# Side-chain requirements of a nanobody interface with an NlpC/P60 protein

A protein surface that mixes exposed aromatic rings, amides and charged groups poses a difficult chemical problem. A binder must cover the nonpolar parts while replacing the hydrogen bonds that the polar parts made with water. This problem was examined for a nanobody (VHH) directed at a bacterial NlpC/P60 family protein. All structures and binding effects described here were computed, and would need to be confirmed by experiment.

Target sequence: MNHIRVRRRQVKNRFHFSFILLLACSACAIMTEPQARNVLRRQIVGLAQNLAGIPYVYGGSDIDGFDCSGLVFYVYDCFGIRLPRSAREQAQIKSAIKLKFAAPGDILVFKLKKIWHSAIYIGKNRFVHAPNAEGWVRFETLNEYWRSHLHTVVAVLPSGR

Starting nanobody: QVQLVESGGGLVQAGGSLRLSCAASRRTSSIAVMAWFRQAPGKEREFVAKILWSTGITTYGDSVKGRFTISRDKGKNTVYLQMDSLKPEDTAVYYCAAFDVSDSSGYGGASEYWGQGTQVTVSS

A model of the two together, with the target as the first chain:
Amino acid sequence: MNHIRVRRRQVKNRFHFSFILLLACSACAIMTEPQARNVLRRQIVGLAQNLAGIPYVYGGSDIDGFDCSGLVFYVYDCFGIRLPRSAREQAQIKSAIKLKFAAPGDILVFKLKKIWHSAIYIGKNRFVHAPNAEGWVRFETLNEYWRSHLHTVVAVLPSGR
Amino acid sequence: QVQLVESGGGLVQAGGSLRLSCAASRRTSSIAVMAWFRQAPGKEREFVAKILWSTGITTYGDSVKGRFTISRDKGKNTVYLQMDSLKPEDTAVYYCAAFDVSDSSGYGGASEYWGQGTQVTVSS
């Protein structure tokens, strides 16, 4: 059937089968590991993009408002991936990679003087973040300013494109 | 570049209605979200409503829920704000915004575009 479950907080799936084709080949019924990873990355990026315009709220981590790391926390939590709540703790996740290997959905953590700031990379030298108290979730280009403050790139999603 | 042009503002009595329009100058394939914000004199710019361009899913600020409706016409590259049951507190300049996932400037410029705004004045 189409419901092999994981007892999480109601993380629901979608399975995508044609029953007639499945009788002919069991391997055809299962998405390859790279295809499943590409779907997850697309979903993370899509959700992050769809949050544009939601106001910045200090300490916020839901659709009524986000701070920087609350946005990252919320998006990943929607897909069953629990991250540390603060940007500083997100930077300490043991999966740092170099920027040249960043893929859509990966986490960017910046150090702005004494402030830790995190964001979701959406590919093509762009990211989404909740920037500061008078702003809202927006898209940003990873330009010279942002690159000069980049502390780490955190890759908690499987590599695979 | 996307240019946004608002229209439909004006003077209206409390309890009345207005419909704002915002036409985008061209293709919206890289624009993920269109939104309305407003700014009253001496106050911070306030989120009013947004709509996901591809799906039509909407989100509203608490102060306007149930009174305002955002919608879009993809064929005309236009977003609308239907404002009903208007109150004097709704008096503000209303701005249309578009959130672009690509860097259409090519030089690391704006990730968002804003119209010039349209005045809405609600009298008692």

Residues were numbered sequentially along each chain, without an antibody numbering scheme. The site comprised the target's helical Gln49 to Leu51, the loop after them, and a region bearing Arg126, Trp136, Arg138 and Phe139. Each variant was made from, and compared with, the best design so far, termed the template. Changes always refer to nanobody residues.

## CDR3 and CDR2 across the site

Ser102Lys + Gly109Ser was likely a setback for binding. In the starting CDR3, the backbone of Ser102 had hydrogen-bonded to the target's Arg126, while Gly109 grazed the target's Thr141. The variant could not be placed reliably on the target. Charge repulsion near the arginine or the loss of glycine's flexibility may have contributed, but the two changes were not separated.

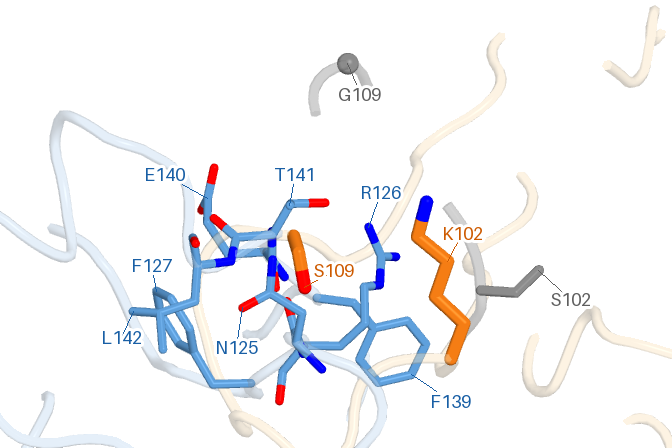
Ser102Lys + Gly109Ser overlaid on the template's pose near the target's Arg126 and Thr141, with old side chains in gray, new ones in orange and target residues in blue. Here and below, any dashes link polar atoms that lie close in one sampled model; the description keeps to bonds found in a majority of the models.

Introducing Lys50Leu was predicted to lower binding. This CDR2 lysine had donated hydrogen bonds to the target's backbone at Asn50 and Ala52 and lain against Gly53 and Ile54. With leucine, no dependable binding geometry emerged. Exposed backbone carbonyls need a donor, which a purely hydrocarbon side chain presumably left them without.

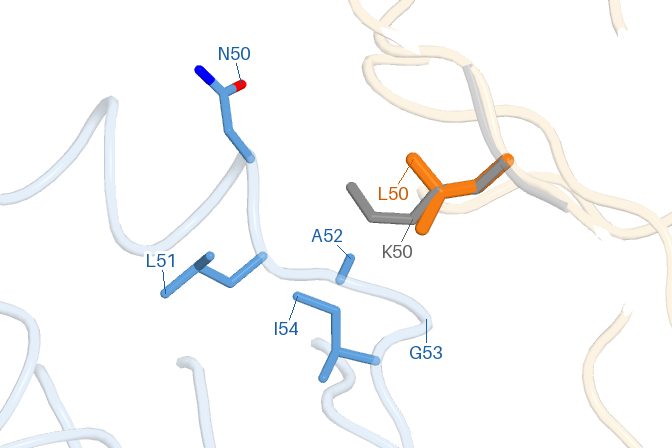
Lys50Leu overlaid on the template's pose beside target residues Asn50 to Ile54.

In the Val101Asn variant, the modelled interaction was weakened. Val101 of CDR3 had rested on the target's Gln49 and Phe139, with its backbone hydrogen-bonded to Arg126. The variant's orientation was uncertain. Since asparagine retains the same backbone groups, the likelier cause was the substitution of a polar amide for a nonpolar contact with the ring.

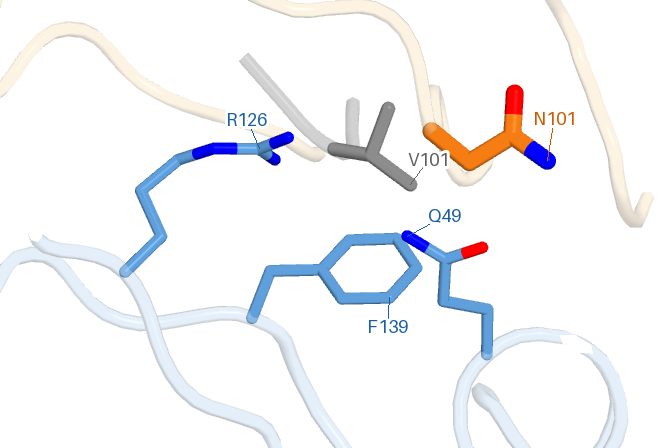
Val101Asn with the target's Gln49, Arg126 and Phe139.

Phe99Tyr was also expected to impair binding. Phe99 of CDR3 had bridged both halves of the site, contacting the target's Ala52, Gly53, Trp136 and Phe139. Tyrosine gave no trustworthy complex, which suggested that this enclosed position lacked either room or a partner for a hydroxyl. The starting design remained the template.

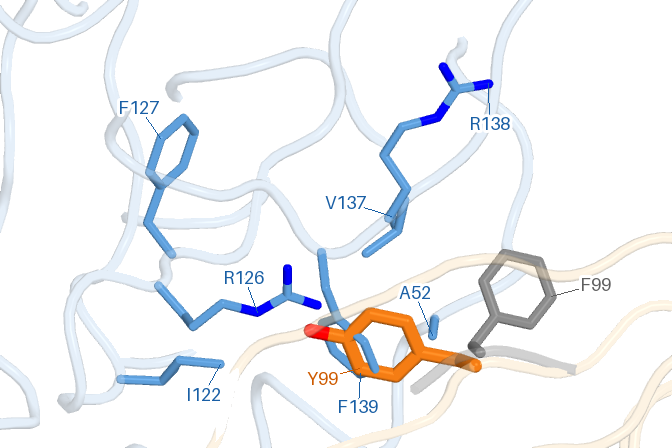
Phe99Tyr overlaid on the template's pose among target residues including Ala52, Val137 and Phe139.

## CDR2 near Asn50 and Ile63

Introducing Leu52Val raised predicted binding substantially. Both leucine and valine lay against the target's Asn50, so the contacts did not explain the gain. The shorter, β-branched side chain may have fitted more easily or steadied the local backbone. This variant became the template.

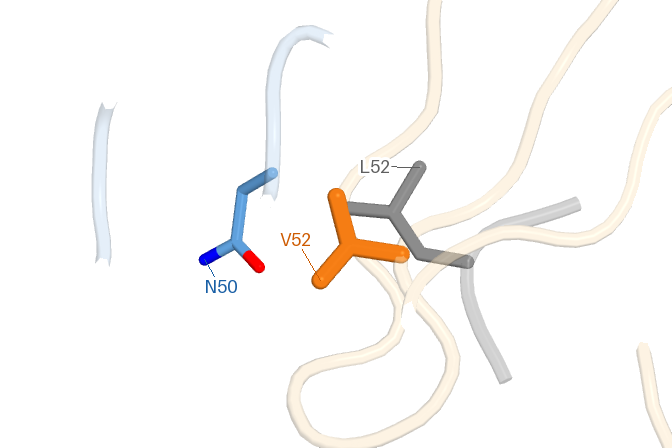
Leu52Val beside the target's Asn50.

In the Thr59Ala variant, the computed interaction was greatly weakened. Thr59 had only brushed the target's Ile63, and alanine kept no consistent contact. So small a loss hardly accounted for the effect, and threonine may instead have supported the strand following the CDR2 turn.

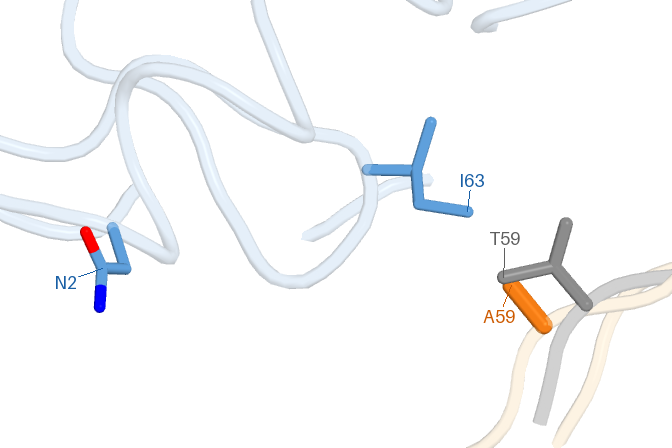
Thr59Ala with the target's Ile63 and Asn2.

## The loops around Arg126 and Phe139

Ala32Leu + Ala110Leu was likely detrimental to binding. Ala32 of CDR1 had lightly touched the target's Gln49, Asn50 and Phe139, whereas Leu32 pressed against Gln49 and Phe139. In CDR3, Ala110 had lacked a regular partner, and Leu110 reached the target's Arg138 and Glu140. Added contact was therefore no guarantee of improvement. Leu110 may have shielded charged groups from water, although neither change could be blamed individually.

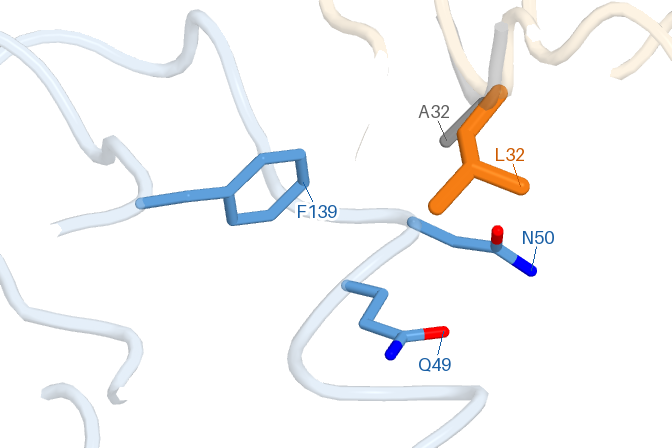
Ala32Leu, one of the variant's two changes, with the target's Gln49, Asn50 and Phe139.

Introducing Asp100Tyr sharply lowered predicted binding. In the template, this CDR3 aspartate had made only glancing contact with the target's Arg126 and Phe139. The tyrosine variant had no well-defined placement. Removing a negative charge near the arginine, or forcing a large ring into the loop, could have been responsible.

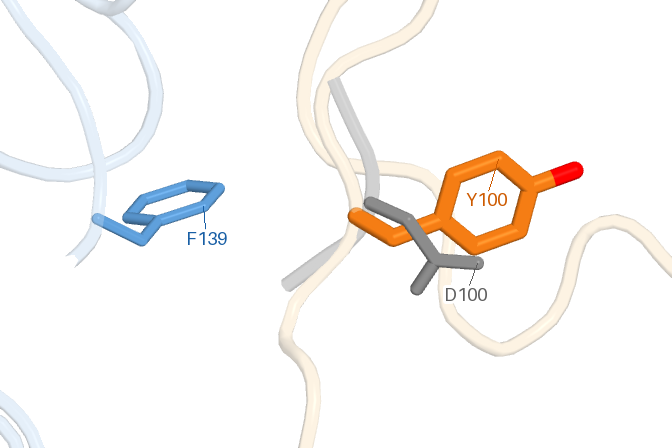
Asp100Tyr near the target's Phe139.

In the Ser104Asp variant, the modelled interaction was much weaker. Ser104 had no persistent contact with the target, yet aspartate left the arrangement of the complex in doubt. The contacts offered no explanation, though a new charge beside the nanobody's own Asp103 might have disturbed CDR3.

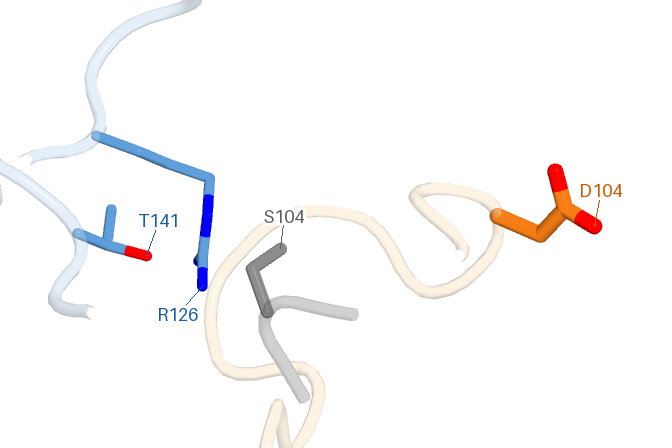
Ser104Asp overlaid on the template's pose near the target's Arg126 and Thr141.

Ala110Tyr was likely a major setback for binding. It placed a large ring where alanine had made no lasting contact, and no credible binding mode resulted. Together with the earlier variant containing Leu110, this suggested that bulk was poorly accommodated opposite the target's Arg138 and Glu140.

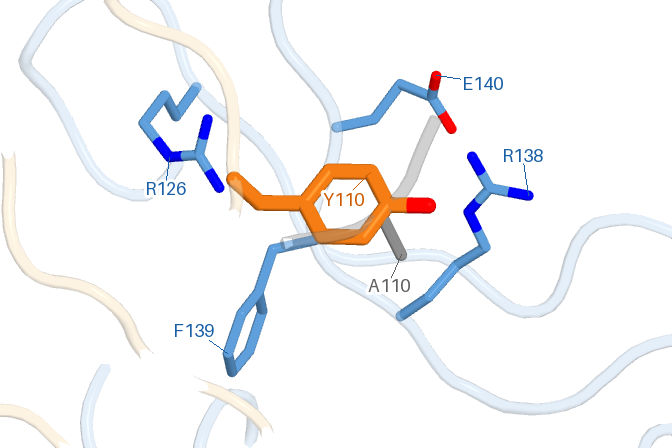
Ala110Tyr overlaid on the template's pose near the target's Arg138, Phe139 and Glu140.

Introducing Glu112Asp was predicted to reduce binding severely. Glu112, near the end of CDR3, had lain against the target's Trp136 and hydrogen-bonded to it. The aspartate variant could not be positioned with confidence. Because charge was conserved, the loss pointed to reach: a side chain one methylene shorter probably could not maintain that bond.

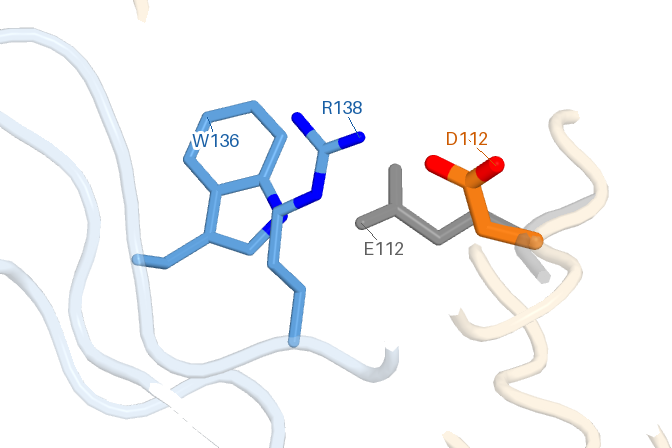
Glu112Asp overlaid on the template's pose with the target's Trp136 and Arg138.

In the Gly108Asp variant, the computed interaction was markedly weakened. Gly108 of CDR3 had just touched the target's Glu140, and the variant's fit to the site was unresolved. Aspartate would have brought like charges together and might also have prevented a turn that required glycine.

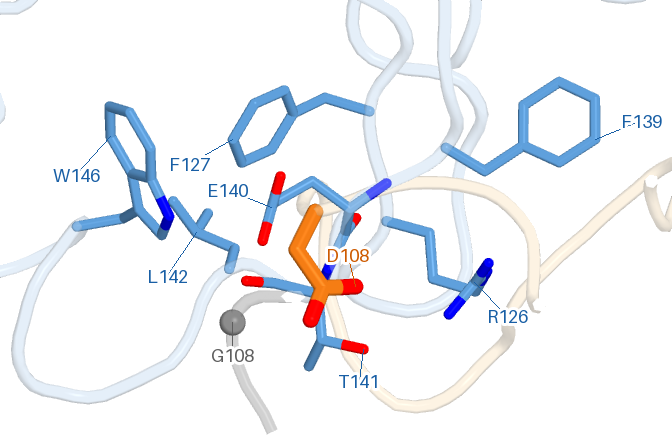
Gly108Asp overlaid on the template's pose near the target's Phe139, Glu140 and Thr141.

Val101Gln + Asp103Trp was likely very damaging to binding. The valine had still contacted the target's Gln49, Phe139 and Arg126, while Asp103 skimmed Arg126. No reliable complex was obtained. The result agreed with the earlier penalty for an amide at position 101, but exchanging a carboxylate for a bulky indole near the arginine could equally have caused it. The Leu52Val design was still the template.

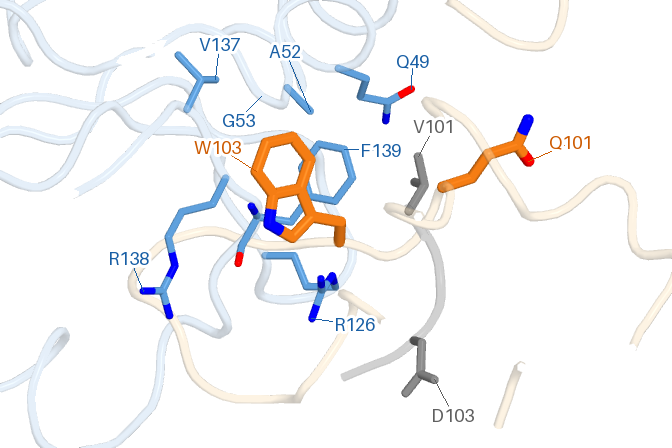
Val101Gln + Asp103Trp overlaid on the template's pose near the target's Gln49, Arg126 and Phe139.

## Contacts with the helix and Phe139

Introducing Ala32Ile raised predicted binding. Alanine's marginal contacts with the target's Gln49, Asn50 and Phe139 became close packing against all three, so isoleucine appeared to fill a gap between helix and ring. Leucine had reached two of these residues, but its pairing with Ala110Leu prevented a direct comparison. Ala32Ile was carried into the template.

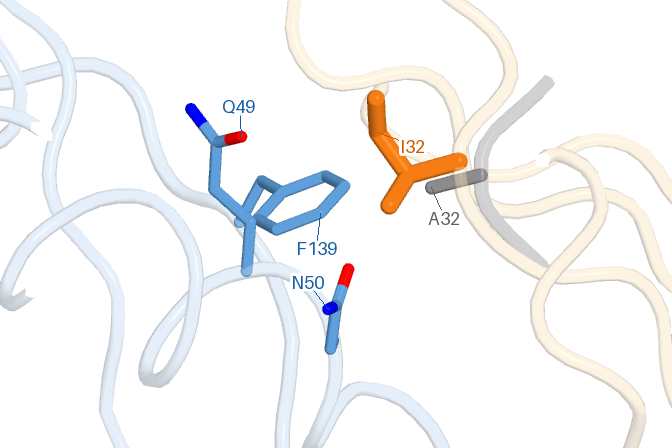
Ala32Ile with the target's Gln49, Asn50 and Phe139.

In the Thr55Glu + Val101Ile variant, the modelled interaction was strengthened. Thr55 of CDR2 had no stable partner, and Glu55 only grazed the target's Asn50. Ile101 kept the Phe139 contact and the backbone hydrogen bond to Arg126, and exchanged Gln49 for the target's Ile122. Elsewhere, Ile32 lost its packing on Asn50, and the nanobody's Ser111 lost a hydrogen bond to the Phe139 backbone. Better nonpolar packing at position 101 was a plausible source of the gain, although neither change was tested alone. Both were retained.

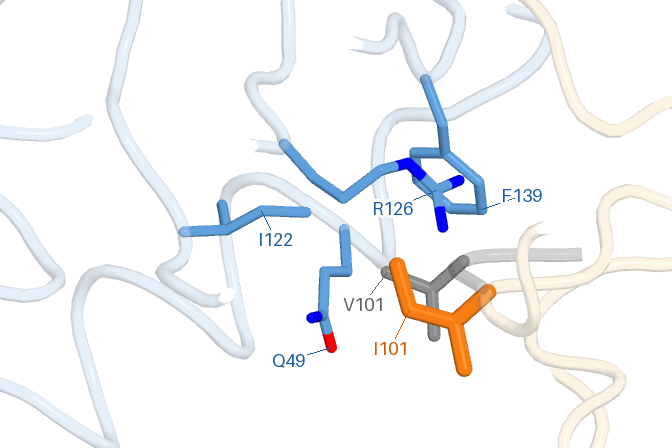
Val101Ile, one of the variant's two changes, with the target's Gln49, Ile122, Arg126 and Phe139.

## The interface as a whole

The best design combined Ala32Ile, Leu52Val, Thr55Glu and Val101Ile. It was predicted to bind far better than the starting nanobody, with a confidently modelled interface.

Final nanobody: QVQLVESGGGLVQAGGSLRLSCAASRRTSSIIVMAWFRQAPGKEREFVAKIVWSEGITTYGDSVKGRFTISRDKGKNTVYLQMDSLKPEDTAVYYCAAFDISDSSGYGGASEYWGQGTQVTVSS

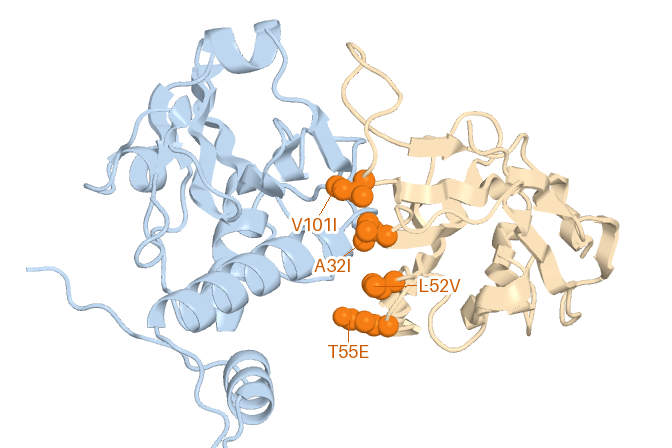
The final complex, with the target in pale blue, the nanobody in pale orange and side chains that differ from the start as orange spheres.

The predictions favored a nonpolar cluster around the target's Phe139, formed by phenylalanine at nanobody position 99 and isoleucines at 32 and 101, with the compact Val52 against the target's Asn50. They also favored polar groups of the appropriate reach: Lys50 for the target's backbone at Asn50, and Glu112 for Trp136 and a salt bridge with Arg138. The framework residues Phe37 and Trp114 also covered Trp136, though they were never varied.

The models disfavored a hydroxyl on the ring at 99, amides at 101, leucine at 50, a shorter acid at 112 and bulk at 110. They also favored keeping Thr59, Asp100, Ser104 and Gly108, despite their sparse contacts. Overall, the predictions favored modest aliphatic adjustments at existing contacts, with new charges and large rings kept out of CDR3.